A serine at the start of a helix, the residue that normally bears an acyl carrier protein's phosphopantetheine arm, marks one edge of this binding site. Beside it lies a hydrophobic patch, bordered by glutamates and asparagines. The target is the acyl carrier protein of an uncultured Draconibacterium sp., and the binder is a 116-residue nanobody, numbered sequentially rather than by an antibody scheme.

Target sequence: MTTTEQTQKIRDFLINHIGSDKFSDKEDLFKQGLVNSLFAMELVNFIETEFGFEISNEDLKLDNFRSVDALNTLVLKNKN

Starting nanobody: QVQLVESGGGLVRTGGSLRLSCAASGSIRYAIRLKWYRQAPGLQREWIATIYFRRPPKYASSVEGRFTGSRENEETVYLYLNNLEPEDTAVYYCEVYGFFGVGPYWGQGTQVTVSS

Predicted complex (target, then binder):
């Protein structure tokens, strides 16, 4: 899976939840009120099932889930 | 601040059943995972089950088909132990981790003893 395909899968999941594509890849989704804490748990489920790894306890930090760019970095860190 | 207390252990005969609980002193609403481990005397701690947020649990092969985990509410998780064998004798522990300062929390353990 290319990085472009990875990024698009993440964007699509977020767009489906938020109901809009009017956010940038760098935008802090929590500060903008686009997502909440319960949805962060859904993001963990999405990332682990879509990309096939268990996110480490050290990486379960909101900073890793705040933006498309952060989520991309998290996925790339855990690919073999 | 959140403390975990395992309970429900005891002495049972081979083939018996027990229900273990892992109770939190506060909310674990944002827990992503609760894991069960066990440790027999002289052996290393063994992972046996992971209870996820809104996904099916996973089990170690040694217990799959015999043990079932479930999340009861924001404070309690269960582990059902069926068809117990003497090799299941151990202290059973739970661990919780999640967002917003949830975890890692550990319990003190509950003893399970399975007699012949």
């Amino acid at each position: 899976m290319t990085t472009t395909e990875q990024t698009q899968k993440i964007r699509d999941f977020l767009i489906n939840h938020i109901g809009s594509d009017k956010f940038s890849d760098k935008e802090d989704l929590f500060k903008q009120g686009l997502v909440n804490s319960l949805f962060a748990m859904e993001l963990v489920n999405f990332i682990e099932t879509e990309f096939g790894f268990e996110i480490s306890n050290e990486d379960l930090k909101l900073d890793n889930f705040r933006s498309v760019d952060a989520l991309n970095t998290l996925v790339l860190k855990n690919k073999n | 601040q959140v403390q975990l207390v395992e309970s429900g252990g005891g002495l049972v005969r081979t083939g018996g059943s027990l229900r273990l609980s892992c109770a939190a002193s506060g909310s674990i609403r944002y827990a992503i995972r609760l894991k069960w481990y066990r440790q027999a005397p002289g052996l290393q701690r063994e992972w046996i089950a992971t209870i996820y947020f809104r996904r099916p649990p996973k089990y170690a092969s040694s217990v799959e088909g015999r043990f079932t985990g479930s999340r009861e509410n924001e404070e309690t998780v269960y582990l059902y132990l069926n068809n117990l064998e003497p090799e299941d004798t151990a202290v059973y522990y739970c661990e919780v981790y999640g967002f917003f300062g949830v975890g890692p929390y550990w319990g003190q353990g509950t003893q399970v003893t399975v007699s012949s």

Every structure and binding outcome here is computed, not measured. Each round mutates the parent sequence, meaning the best design so far, and is compared with it.

How does I32V+G101A fare against the starting nanobody? It is predicted to bind better, and becomes the parent sequence. In CDR1, the smaller valine keeps isoleucine's contacts with target V44 and L60 but lets go of M41. In CDR3, position 101 makes no lasting contact either way, while neighbouring F100 leaves target S37 and L62. These losses do not explain the gain.

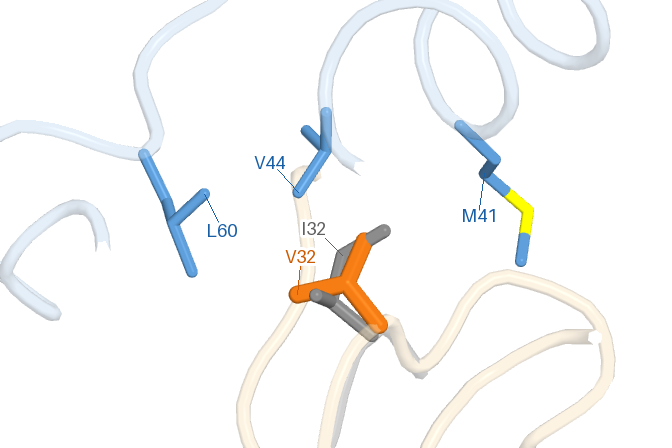
I32V beside target M41, V44 and L60, with the old side chain gray, the new one orange and target residues blue. These views use one predicted model apiece and draw its polar contacts as dashes; a bond that most other predictions lack is treated as absent in the text.

Should R54G+Y97R bind worse than the parent sequence? Yes, the prediction is worse. Glycine removes the salt bridge from CDR2's R54 to target E42, and binder F53 also slips off that glutamate. Arginine at 97 rests against target N57, as tyrosine did. The lost charge pair is a plausible cause, though the mutations are not separated.

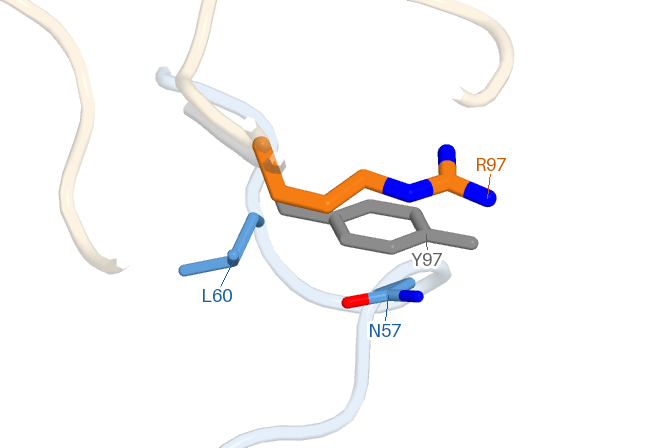
Y97R with target N57 and L60.

After Y97S+P104G, does the nanobody bind more or less tightly? More tightly, by the prediction, and both mutations carry forward. Serine replaces the tyrosine's packing against target N57 with a hydrogen bond, which may suit that polar amide better. Position 104, also in CDR3, stays clear of the target, though glycine there could help by freeing the loop.

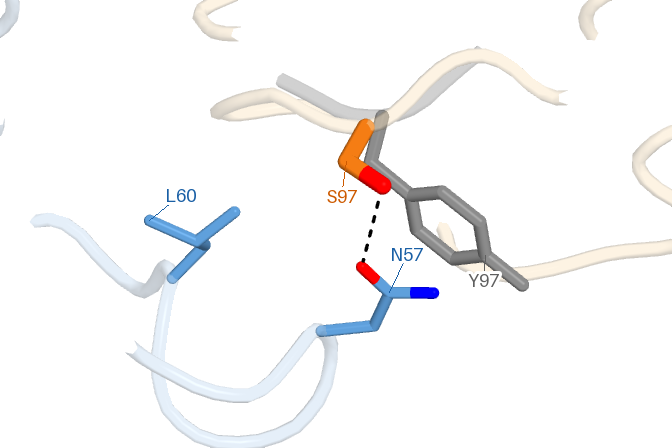
Y97S with target N57 and L60.

How does R55G+G98L compare with the parent sequence? It is predicted to fare far worse. CDR2's R55 forms a salt bridge with target E48, hydrogen-bonds to N45 and lies against T49, whereas glycine only grazes N45. Binder Y52 picks up N45 and E48, apparently without compensating, and binder Y30 and F53 lose some packing. Position 98 just brushes target L60 either way, so suspicion falls on the missing arginine.

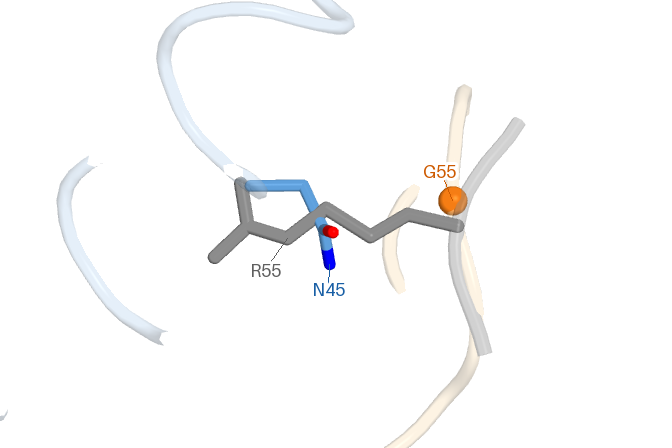
R55G near target N45, with the old binder laid onto the new pose.

Is R29A+Y30N expected to bind worse than the parent sequence? No, about the same, and the parent stays. In CDR1, asparagine gives up the tyrosine's packing against target S37 and M41, while position 29 only skims M41 before and after. That aromatic contact seems dispensable here.

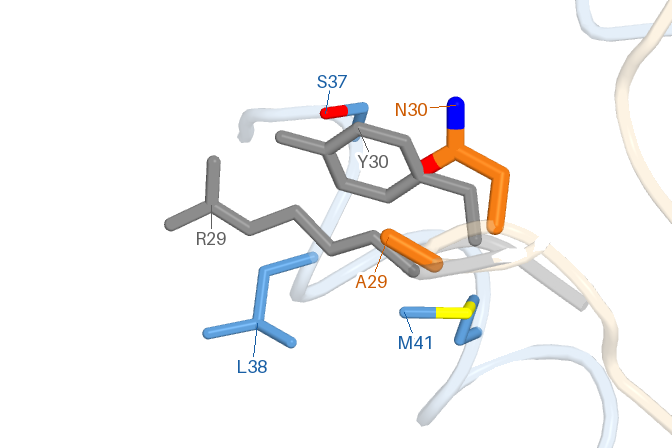
Y30N and R29A with target S37, L38 and M41.

Does V32F+Y105W strengthen or weaken binding? It weakens predicted binding. In this parent, V32 sits against the target's hydrophobic M41, V44 and L60. Phenylalanine keeps V44 but otherwise meets polar N45 and E48, suggesting that the ring is too large for valine's spot. Neither residue at CDR3 position 105 holds a contact with the target.

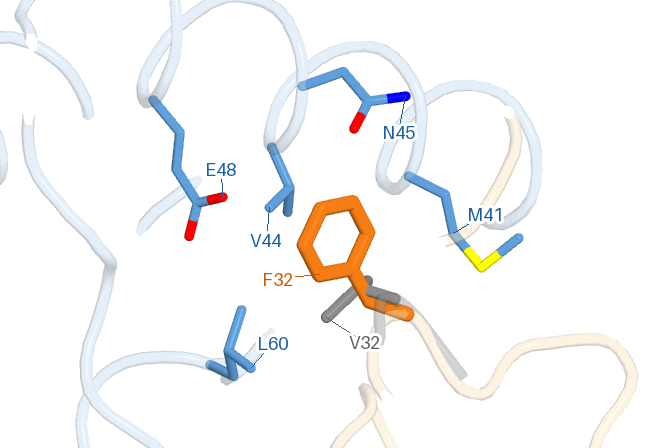
V32F among target M41, V44, N45, E48 and L60.

How does G98L+F100G measure up? It is predicted to bind better, and becomes the parent sequence. F100 has no stable contact by now, but glycine in its place forms a backbone-to-backbone hydrogen bond with target L60, perhaps because it lets CDR3 bend closer. Binder F99 meanwhile gives up target M41, V44 and L60. L98 hardly reaches L60, and its share of the gain is unknown.

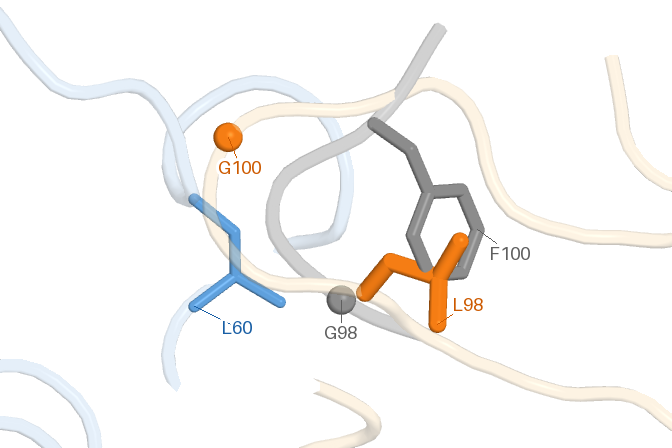
F100G and G98L near target L60, with the old binder laid onto the new pose.

Should R33S+F53W bind worse than the parent sequence? Yes, far worse in the prediction. Binder R33 forms salt bridges with target E48 and E54 and hydrogen-bonds to N57 and the backbone of I55. Binder F53 lies against M41 and E42, with its backbone bonded to N45. The variant cannot be placed reliably on the target, so its contacts are unknown and either mutation could be responsible.

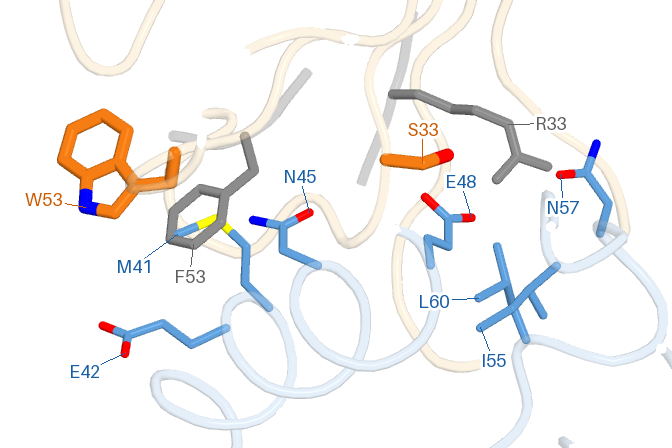
R33S and F53W with target M41, E42, N45, E48, I55 and N57.

After Y30L+R33K, is binding tighter or looser? Much looser, according to the model. Lysine keeps the salt bridges and the bond to target I55, but loses the hydrogen bond to N57. Leucine at 30 keeps target S37 and M41 and drops L38. Since position 30 tolerated asparagine earlier, the likelier reading is that position 33 needs arginine's branched, hydrogen-bonding head as well as its charge.

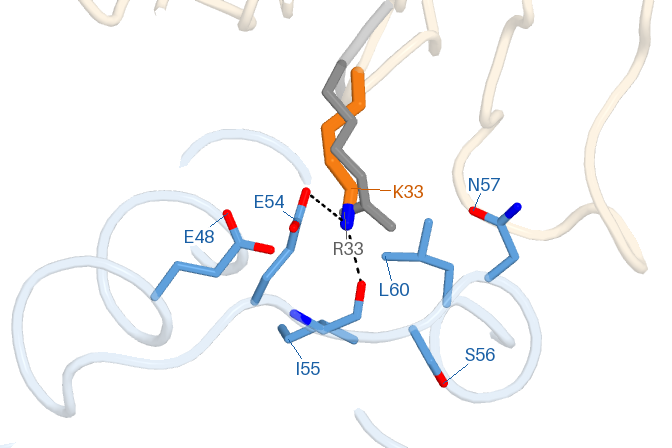
R33K with target E48, E54, I55 and N57.

How does R29S+R55G fare against the parent sequence? Far worse, the prediction says. Position 29 still only skims target M41, while glycine at 55 again forfeits the hold on N45, E48 and T49. Binder Y52 again steps in, and Y30 and F53 lose packing on target M41. Two rounds sharing R55G now give large setbacks, which points to the arginine.

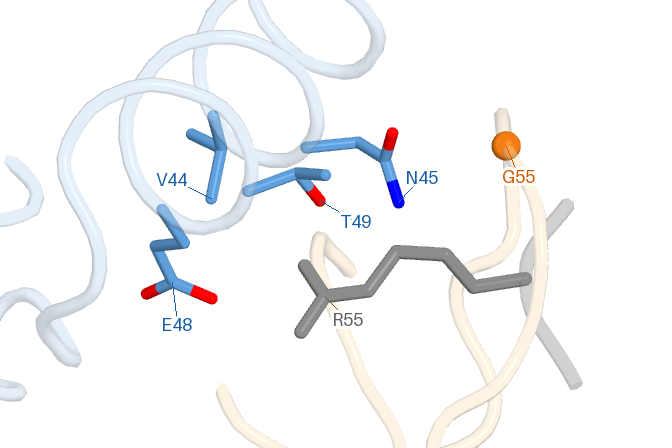
R55G with target V44, N45, E48 and T49.

Would R33Y+K35M bind less well than the parent sequence? Yes, its predicted binding is far poorer. In the parent, CDR1's R33 pairs with target E48 and E54, and K35 also pairs with E54. Both replacements are uncharged, and no dependable binding pose emerges. Leaving this acidic patch without partners is the probable cause.

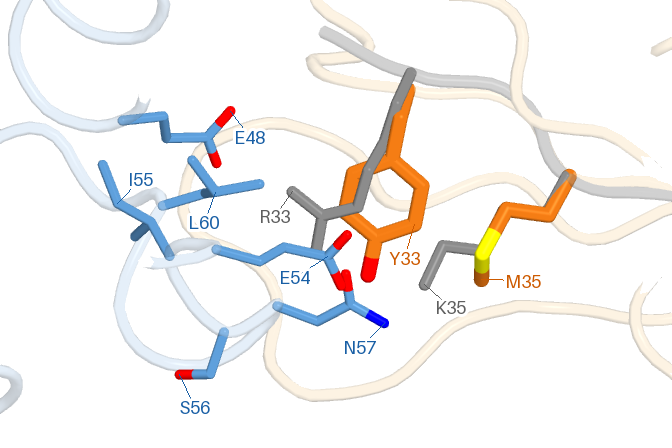
R33Y and K35M near target E48, E54, I55 and N57, with the variant laid onto the earlier design's pose.

Does L98M+F99T tighten or loosen the grip? It loosens the modelled grip greatly. CDR3's F99 nestles among target F30, A40, L62 and F65, and the small, polar threonine reaches only A40. Binder F53 and R55 also lose contacts with target N45, although R54 and R55 gain packing on nearby glutamates. Position 98 remains marginal, so an underfilled hydrophobic pocket is the natural suspect.

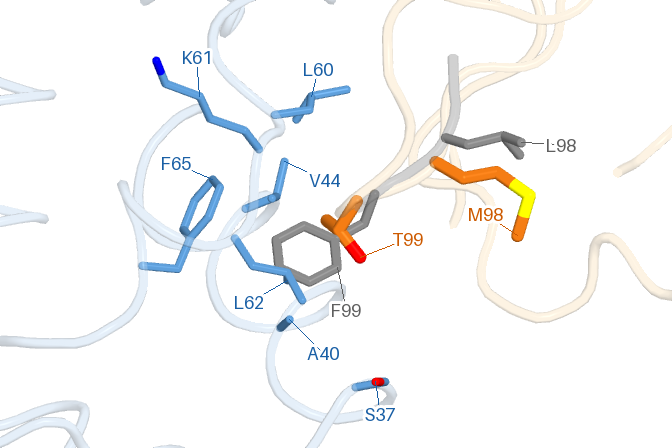
F99T and L98M with target A40, V44, L60, L62 and F65.

How does Y30N+V32P compare with the parent sequence? It is predicted to be far worse. Asparagine loses the packing on target S37, L38 and M41, yet proline touches M41, V44 and L60, and binder F99 gains contacts. With Y30N tolerated before, the contacts offer little explanation. Proline may strain CDR1, since it restricts the backbone and lacks an amide hydrogen.

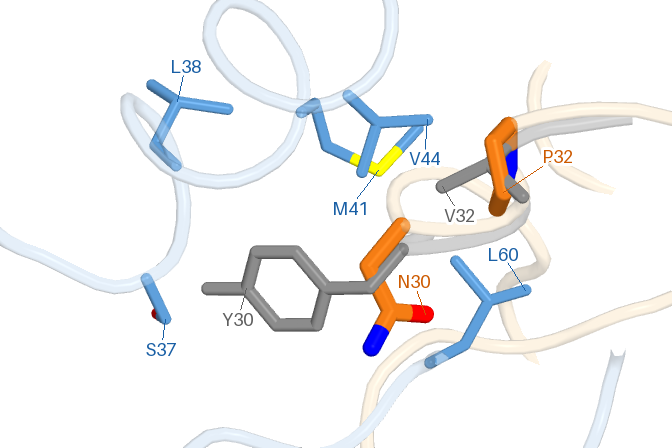
V32P and Y30N with target S37, L38, M41, V44 and L60.

Is L98A+F99Y expected to bind worse than the parent sequence? Yes, by a wide margin. Tyrosine keeps all of phenylalanine's partners and adds target S37, while alanine, like leucine, just brushes L60. The contacts do not account for the drop. Burying a hydroxyl in a greasy pocket may be costly, or L98 may support the loop's shape.

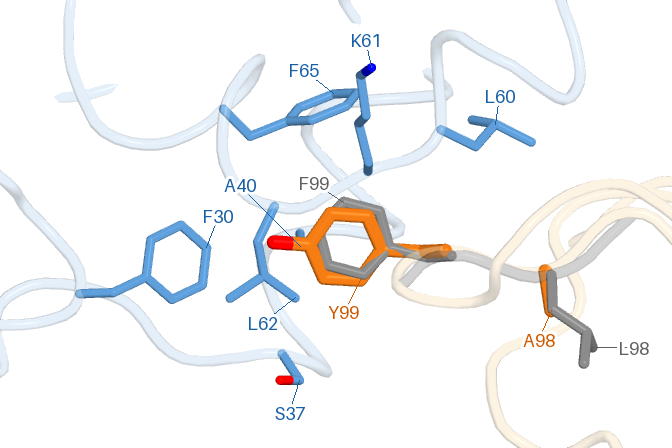
F99Y and L98A with target F30, S37, A40, L60, L62 and F65.

After Y30N+P57T, does the nanobody bind more or less tightly? Apparently neither: predicted binding is about unchanged, and the parent sequence stays. Asparagine again surrenders the packing on target S37, L38 and M41, while binder F99 picks up V44. The binder's position 57, in CDR2, has no persistent contact either way. This strengthens the case against proline in the Y30N+V32P round.

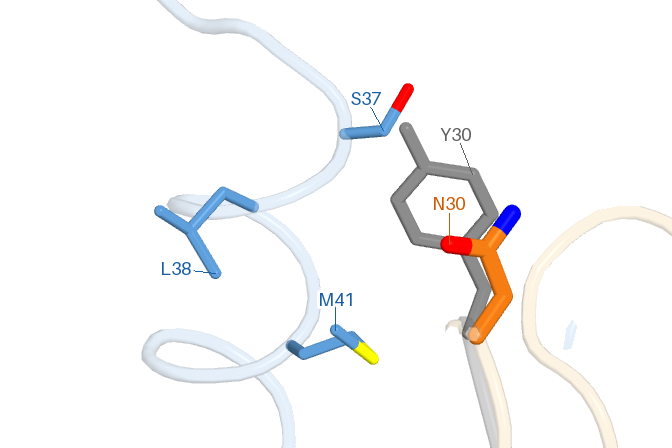
Y30N with target S37, L38 and M41.

How does Y30K+S97T fare? It is predicted to bind worse than the parent sequence. Lysine keeps target L38 and M41 but loses S37, and threonine keeps the hydrogen bond to N57 while adding packing. Binder R55 shifts its packing from target N45 to E48, and F99 gains V44 and L60. A charge beside hydrophobic residues may be unwelcome, but the contacts single out neither mutation.

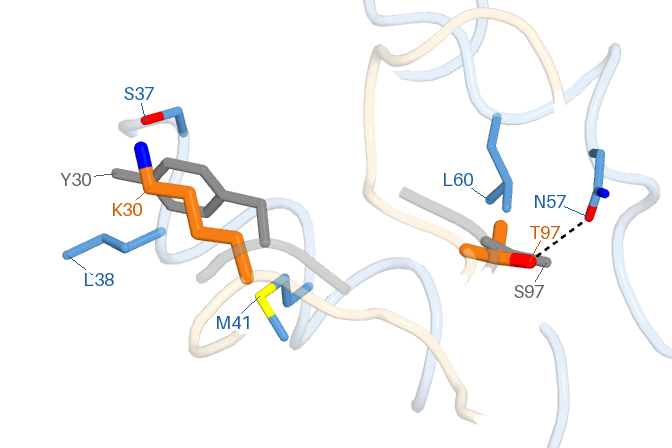
Y30K and S97T with target S37, L38, M41, N57 and L60.

The best design overall is therefore I32V+Y97S+G98L+F100G+G101A+P104G. It is predicted to bind far better than the start, and its interface is modelled with confidence.

Final sequence: QVQLVESGGGLVRTGGSLRLSCAASGSIRYAVRLKWYRQAPGLQREWIATIYFRRPPKYASSVEGRFTGSRENEETVYLYLNNLEPEDTAVYYCEVSLFGAVGGYWGQGTQVTVSS

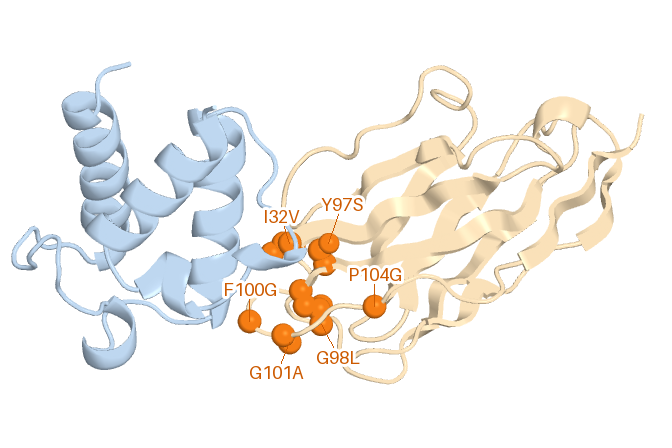
The whole final complex, with the target pale blue, the binder pale orange and side chains that differ from the start as orange spheres.

For this target, the predictions favor a binder that meets the acidic border with positive charge. Arginine at 33 pairs with target E48 and E54, and arginine at 55 holds N45, E48 and T49. Binder K35 and R54 add salt bridges to E54 and E42, respectively. On the hydrophobic patch, the favored arrangement has compact valine at 32 against target V44 and L60, phenylalanine at 53 against M41, and phenylalanine at 99 among F30, A40, L62 and F65. Small residues appear to suit the nearby CDR3 positions, with serine at 97 bonding to target N57 and glycine at 100 to the backbone of L60.

Because the mutations come in pairs, these preferences are inferences. Binder position 30 can lose its ring at little predicted cost, but the models argue against removing the interface's positive charges, substituting even lysine for R33, putting a bulky ring or proline at 32, or making position 99 smaller or more polar.